# Pairing strands with Acb1

The binder in this post covers a surface of the anti-CBASS protein Acb1 that is built mostly from beta strands. Two stretches of the target offer their backbones for hydrogen bonding, amid aromatic rings, arginines and a glutamate. The binder, a 64-residue miniprotein, lays a strand along each stretch.

The target sequence is: MGNFTAALEVANTDWHITLCFCKAEKLGRFRTGHEATASCKVIDVKHWKDHDITVLIFDNPPGGLIDRRHNYYKKLGYGYDHEFIPHATVAKGNQVDKFKHYIGKSLMVGGEYARTF

The starting binder is: GLEIDFDPEALKHQSRDPDGNTVRARMFVRADGQDYLVIVTVRFENGEAVEVEVRVYPVAELFH

Modelled complex:
């Protein structure tokens, strides 16, 4: 019994947007892909107290890239065990003031990866 | 777009990285009229794949 996760990479950064994270049995076959590169809008910057991280929150219009790739993994049986809020972790601790200038900006989202571990 | 359906056991006989446990393969793949760089990393322990990672990059995004 292990974990499966998949993510989109924010271009020119070390940041990623997790699309799914779940417990997975060994499946024998590993599935992932790439559908498109898209510009994704940051709609908020928050400090999440539970893990003490600062995150960028992304808009998730139905049929947009994030929505499509999240649903791709969901259809394969790879879910997310809480509400899906697309985000990228950018810092440890509360650094909202440093990153709030991203609100309203769009970032290119290009690469995709999936992992078992 | 590119769809990948991959069996990690296909890499068990490939050359390992210097750590002795990890296989990494880099492939250029053409699909849907576009070239992709696909990077596969598999870590083996006791002959078994225990970590698998696949990263997919459209090559056009690397060269614009």
């Amino acid at each position: 019994m292990g974990n499966f996760t998949a993510a989109l990479e924010v271009a020119n950064t070390d940041w990623h947007i997790t699309l799914c994270f779940c417990k997975a049995e060994k499946l024998g076959r590993f599935r992932t892909g790439h559908e498109a590169t898209a510009s994704c809008k940051v709609i908020d910057v928050k400090h999440w107290k539970d893990h003490d991280i600062t995150v960028l929150i992304f808009d998730n219009p139905p049929g947009g890239l994030i929505d499509r790739r999240h649903n791709y993994y969901k259809k394969l049986g790879y879910g997310y065990d809480h509400e899906f809020i697309p985000h990228a972790t950018v810092a440890k601790g509360n650094q909202v003031d440093k990153f709030k200038h991203y609100i309203g900006k769009s970032l290119m989202v290009g690469g995709e990866y999936a992992r078992t571990f | 777009g590119l769809e990948i359906d991959f069996d990690p056991e296909a890499l068990k006989h490939q050359s390992r990285d210097p750590d002795g446990n990890t296989v990494r393969a880099r492939m250029f793949v053409r699909a849907d009229g576009q070239d992709y760089l696909v990077i596969v990393t598999v870590r083996f322990e006791n002959g078994e794949a225990v970590e698998v990672e696949v990263r997919v990059y459209p090559v056009a995004e690397l060269f614009h």

The binder's first strand runs beside target residues Arg29 to His34, and its fourth runs beside Glu112 to Thr116. Each round applies one or more substitutions to the baseline, meaning the best design so far. All structures and outcomes here come from computation, not from experiment.

## Round 1: L2E/V56E

Is L2E/V56E harmful or helpful to the complex? The prediction is that it is very harmful. In the baseline, binder Leu2 pairs its backbone with target His34, while binder Val56 rests against Gly33 and His34 and pairs with Glu112. The variant has no reliable pose. Placing charges at these hydrophobic positions, one of them near an acidic target residue, may be costly, though the two effects cannot be separated.

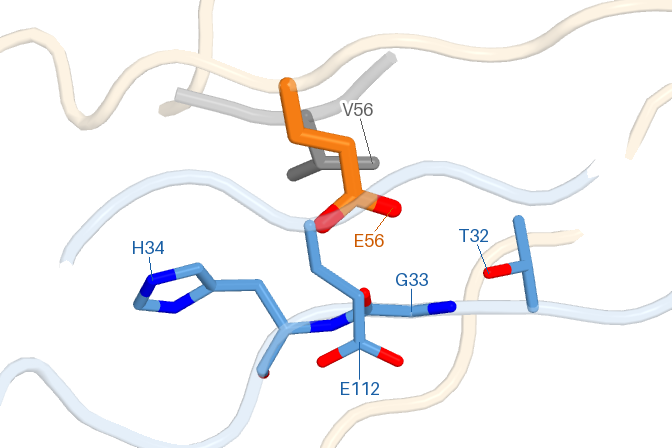
V56E overlaid on the earlier pose near target Thr32, Gly33, His34 and Glu112, with the old side chain gray, the new one orange and the target's residues blue. Each close-up shows one of several predicted models, with close polar atoms joined by dashes; the discussion ignores those that don't recur across predictions.

## Round 2: L2Y/I4W

Is L2Y/I4W a neutral change as far as binding goes? No, it is predicted to be severely detrimental. Binder Leu2 and Ile4 hydrogen-bond to the backbones of target His34 and Thr32, and Ile4 also leans on Thr32. With two large rings in their place, no convincing complex emerges. The added bulk plausibly keeps the strands apart.

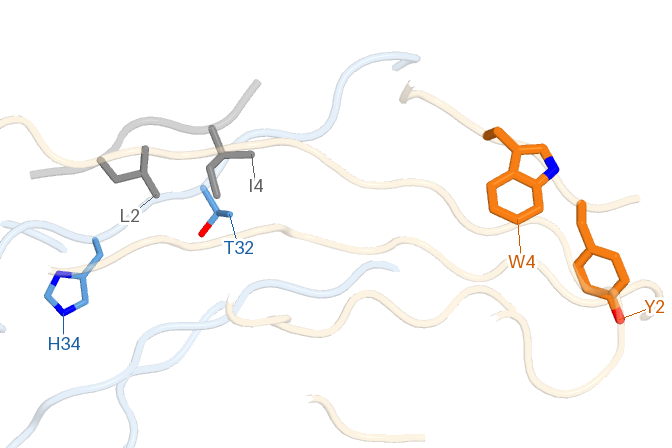
L2Y/I4W overlaid on the earlier pose beside target Thr32 and His34.

## Round 3: E48R

Does E48R undermine what the baseline already does well? No, the model suggests it builds on it. Binder Glu48, on the fourth strand, forms a salt bridge with target Lys26, whereas Arg48 has no lasting contact with the target. Losing a salt bridge does not explain an improvement, but it does suggest that this one is dispensable. E48R joins the baseline.

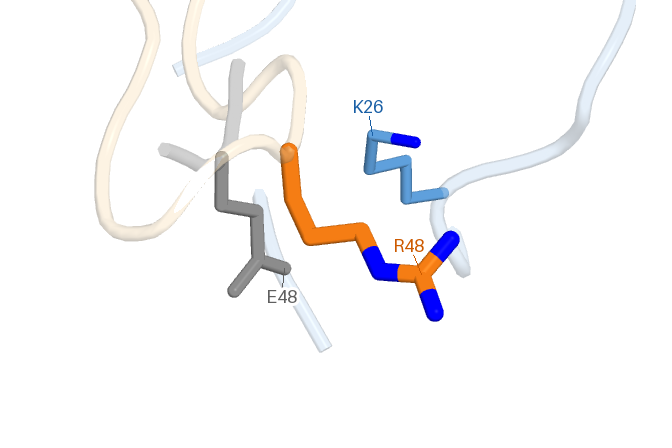
E48R shown with target Lys26.

## Round 4: V50Y/Y57N

Would V50Y/Y57N make the binder better? Probably not; it looks far worse in the prediction. On the fourth strand, binder Val50 only grazes target Lys26 and Phe117, but Tyr57 hydrogen-bonds to target Glu9 and lies against it and Gly111. The variant finds no dependable pose. Asparagine may be too short to replace that tyrosine, or the new ring at position 50 may not fit. The baseline stays.

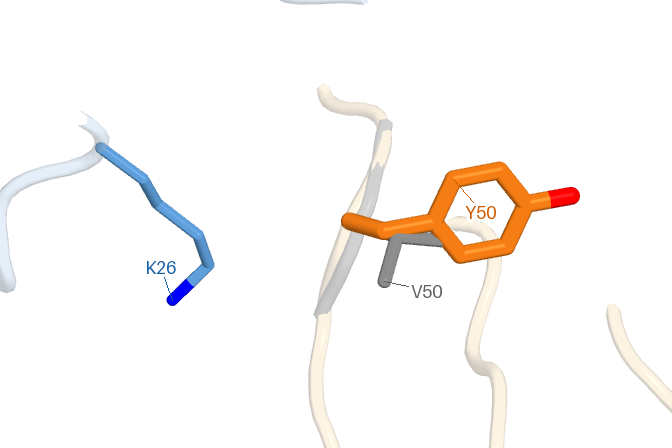
V50Y overlaid on the earlier pose near target Lys26.

## Round 5: Q34R

Is Q34R harmful or helpful to the complex? Neither; it is computed to be roughly neutral. Binder position 34 sits on the third strand, and neither glutamine nor arginine keeps in touch with the target from there. Exchanging long polar side chains away from the interface is often tolerated. Gln34 is kept.

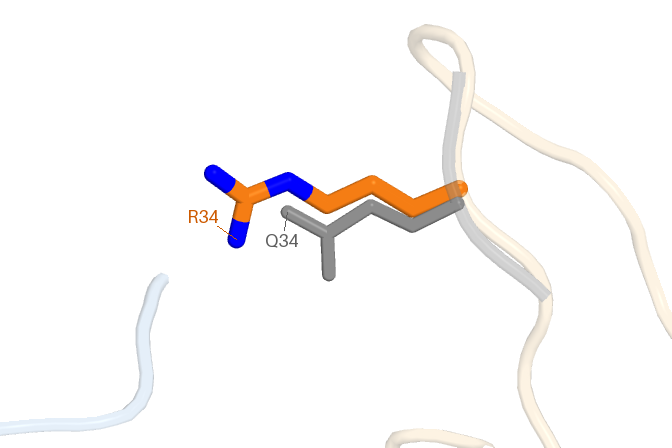
Q34R, with no target residue close enough to draw.

## Round 6: L2N/D7N

Does L2N/D7N leave predicted binding unchanged? No, it is strongly detrimental. Binder Asn2 touches target His34 but lacks the backbone bond that Leu2 makes. Binder Asp7 only brushes Gly28 and Arg29 in this baseline, and Asn7 has no stable contact.

The losses spread along the binder: Ile4 stops packing on target Thr32, Asp5 loses its backbone hydrogen bond with Arg29, and Pro8 leaves Phe30. A new salt bridge from binder Glu51 to target Arg115 apparently cannot make up for a loosened first strand.

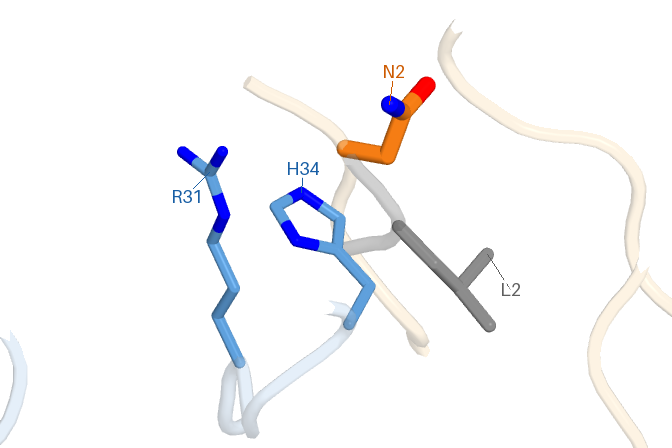
L2N near target Arg31 and His34, with the old binder overlaid on the new pose.

## Round 7: L2I

Does L2I undercut the baseline's strengths? Yes, in the model it does. Binder Ile2 keeps the backbone bond with target His34 and adds packing against it. Elsewhere, binder Val56 gains contact with target Gly33, while binder Pro8 loses Phe30. These shifts do not clearly account for the decline, but even leucine's isomer is a poorer choice here, so Leu2 remains.

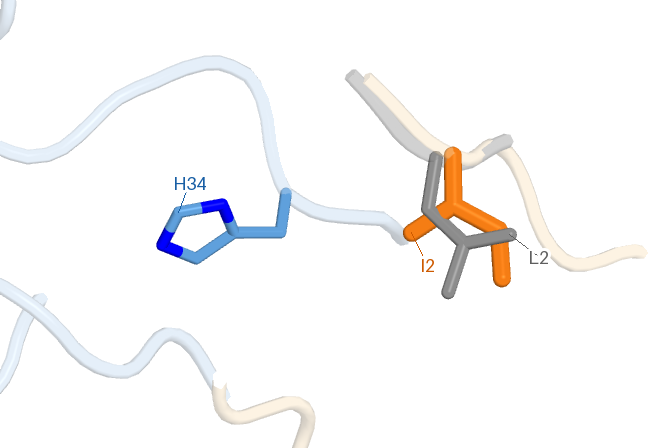
L2I beside target His34.

## Round 8: D5W/E53D

Would D5W/E53D improve the binder? Probably not; the predicted result is much worse. Binder Asp5 forms salt bridges with target Arg29 and Arg31, and binder Glu53 lies along Arg115 and pairs with its charge. The variant cannot be placed with confidence. Tryptophan removes the charge facing two arginines and aspartate shortens the reach toward a third, so either could contribute.

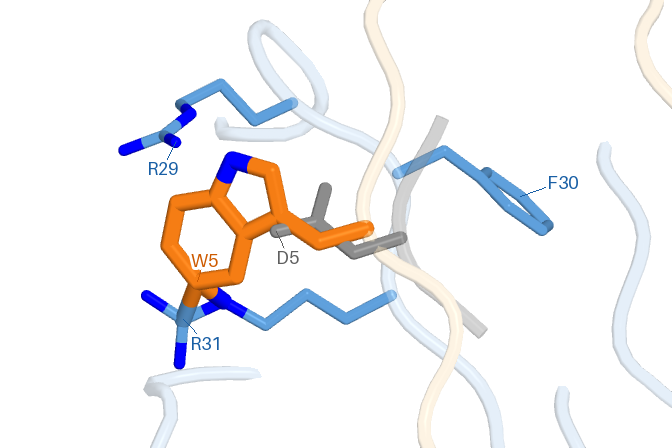
D5W with target Arg29, Phe30 and Arg31.

## Round 9: I4F/V52L

Does I4F/V52L hurt or help the complex? It is predicted to hurt a great deal. Binder Phe4 keeps Ile4's contacts with target Thr32. Binder Leu52, like Val52, touches Phe30 and pairs with the Thr116 backbone, but it drops a further hydrogen bond to Thr116.

Binder Phe6 and Pro8 also lose their packing on target Phe30, and Asp5 loses its backbone hydrogen bond with Arg29. The larger side chains may be prying the binder away around Phe30.

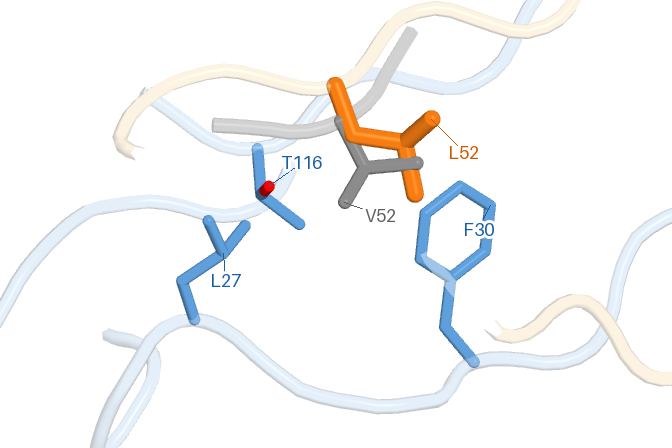
V52L among target Leu27, Phe30 and Thr116.

## Round 10: R55N

Is R55N neutral for binding? No, the modelled effect is highly detrimental. Binder Arg55, on the fourth strand, forms a salt bridge with target Glu9 and lies against Tyr113. This substitution alone leaves the design without a credible pose. Short, uncharged asparagine probably does neither job, and it is also a poor strand former.

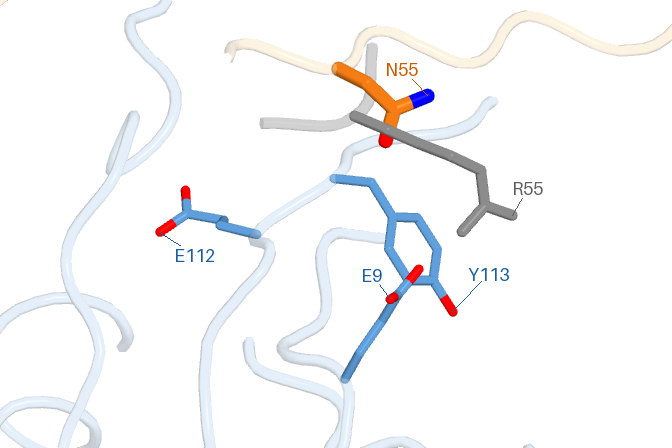
R55N with target Glu9, Glu112 and Tyr113.

## Round 11: D5T/V56Y

Does D5T/V56Y undermine the baseline? Yes, and by a wide margin in the prediction. Binder Asp5 pairs with target Arg29 and Arg31, while Val56 sits against His34 and bonds to the Glu112 backbone. No trustworthy pose remains. Threonine gives up the negative charge, and tyrosine may crowd a spot suited to valine, but this pair cannot tell us which matters more.

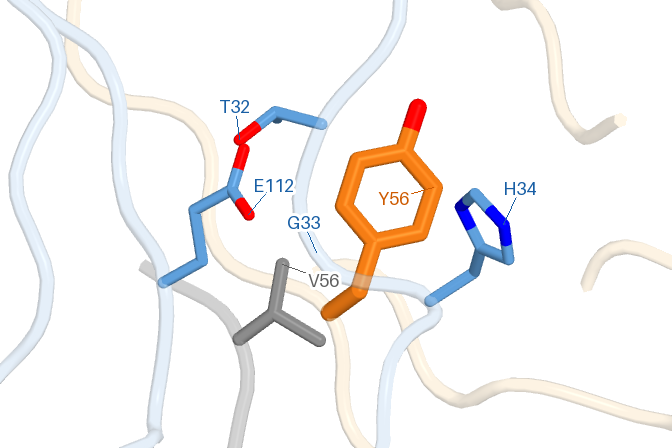
V56Y with target Thr32, Gly33, His34 and Glu112.

## Round 12: G1Q/Q14L

Would G1Q/Q14L make the binder better? Probably yes, going by the prediction. At the binder's N-terminus, Gly1 hardly reaches target His34 and Glu35, whereas Gln1 settles against Glu35. Binder position 14, in a loop, has no persistent target contact as either glutamine or leucine. The new packing is a plausible cause, though Leu14 could act through the binder's own fold. Both are carried forward.

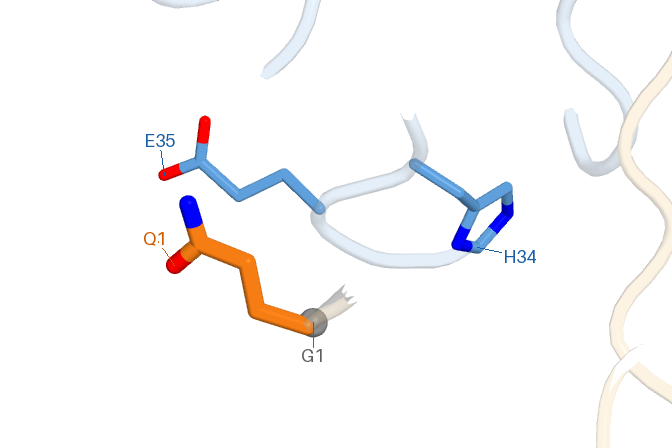
G1Q beside target His34 and Glu35.

## Round 13: Q1I

Is Q1I harmful or helpful to the complex? Harmful, according to the model. Binder Ile1 packs against target Glu35 just as Gln1 does, so the contacts do not explain the difference. A flexible polar side chain may simply be a better neighbor for an exposed glutamate than a hydrophobic one. Gln1 stays.

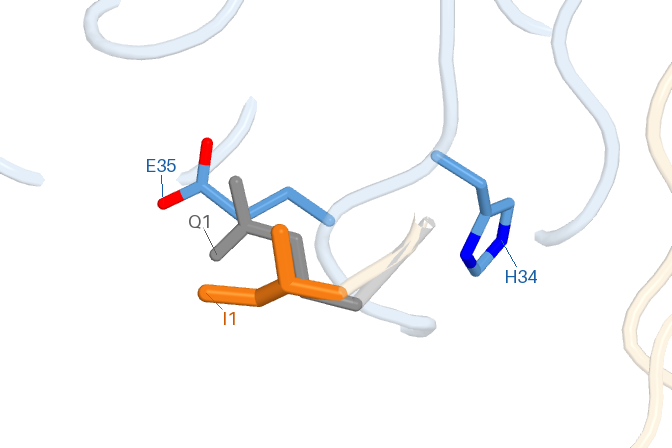
Q1I beside target His34 and Glu35.

## Round 14: V52I

Is V52I a neutral change as far as binding goes? No, it is predicted to be detrimental. Binder Ile52 preserves valine's packing on target Phe30 and its hydrogen bonds with Thr116. No lost contact accounts for the result, but isoleucine is one carbon larger, which hints at a space that valine already fills. Val52 is retained.

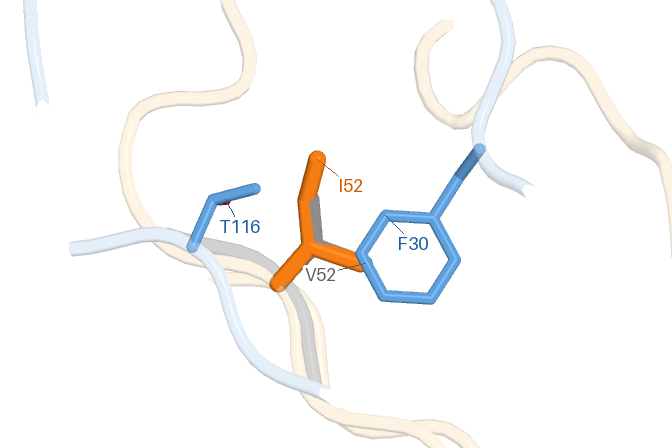
V52I with target Phe30 and Thr116.

## Round 15: V52M/R55F

Does V52M/R55F weaken what the baseline does well? Yes, the predicted setback is large. Binder Val52 contacts target Phe30 and Thr116, and Arg55 engages Glu9 and Tyr113, but the variant has no well-defined pose. Methionine again enlarges position 52, and phenylalanine again removes the positive charge at 55. Both echo earlier losses, so neither can be singled out.

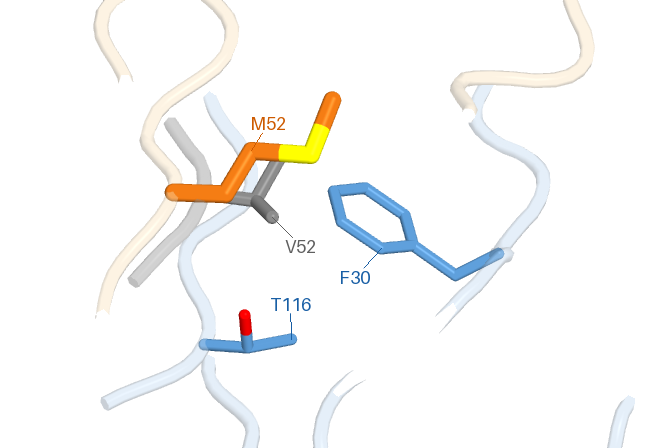
V52M with target Phe30 and Thr116.

## Round 16: P8A

Would P8A make for a better binder? The prediction says probably yes. Binder Pro8, in the helix just after the first strand, rests on target Phe30. Ala8 instead packs against Gly28 and forms a backbone hydrogen bond with it. Proline has no backbone NH to donate, so alanine may let the strand pairing run further.

Nearby, binder Phe6 gains packing on Gly28 and a backbone hydrogen bond with Arg29, while Asp5 loses its own such bond. Binder Asp7 now lies against Arg29. P8A enters the baseline.

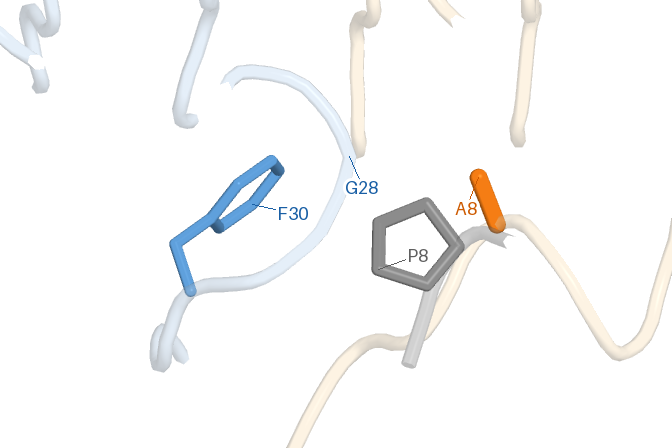
P8A with target Gly28 and Phe30.

## Round 17: E53F/R55K

Is E53F/R55K harmful or helpful to the complex? Neither; the predicted effect is roughly neutral. Binder Phe53 gives up Glu53's salt bridge with target Arg115, but still lies against that arginine and also reaches Tyr113. Binder Lys55 keeps the salt bridge with target Glu9 and the contact with Tyr113. Aromatic packing may offset the lost charge pair while lysine stands in for arginine. The baseline is unchanged.

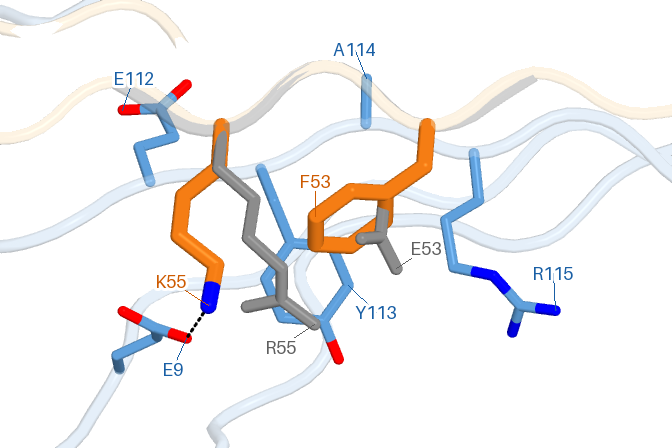
E53F/R55K with target Glu9, Glu112, Tyr113, Ala114 and Arg115.

## The resulting design

The best design carries G1Q/P8A/Q14L/E48R. It is predicted to be far better than the start, and its interface is modelled with confidence.

Its sequence is: QLEIDFDAEALKHLSRDPDGNTVRARMFVRADGQDYLVIVTVRFENGRAVEVEVRVYPVAELFH

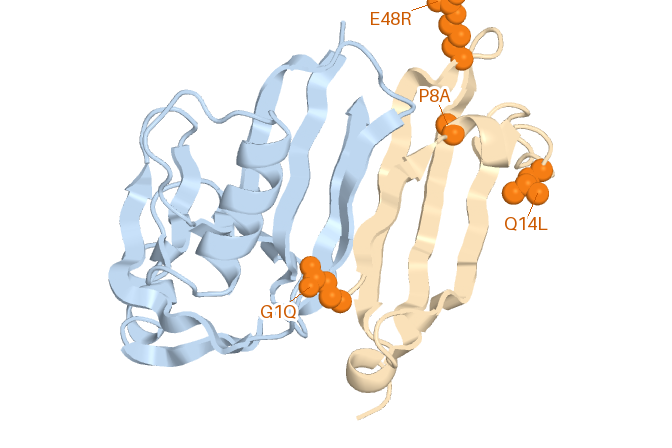
The whole final complex, with the target pale blue, the binder pale orange and the side chains that differ from the start as orange spheres.

## What Acb1 wants from a binder

The predictions favor backbone pairing on two fronts. Binder positions 2, 4, 6 and 8 pair with target His34, Thr32, Phe30 and Gly28, while 52, 54 and 56 pair with Thr116, Ala114 and Glu112. The preferred design has Leu2, Ile4, Phe6 and three valines along these strands, with alanine in place of proline at 8. Leucine at 2 and valine at 52 each outperform even isoleucine. Bulkier replacements at 4 and 56, and a charge at 56, also look unfavorable, although they appear only in paired substitutions.

Around this core, the predictions favor a long, positive side chain at binder position 55, facing target Glu9 and Tyr113. The evidence is less direct for an acid at 5, facing Arg29 and Arg31, and for tyrosine at 57, beside Glu9. Position 53 accepts glutamate or, alongside Lys55, phenylalanine. At the rim, glutamine at 1 suits target Glu35 better than isoleucine does, and the salt bridge to Lys26 can go. Above all, the models argue against crowding the paired strands or removing the positive charge at 55.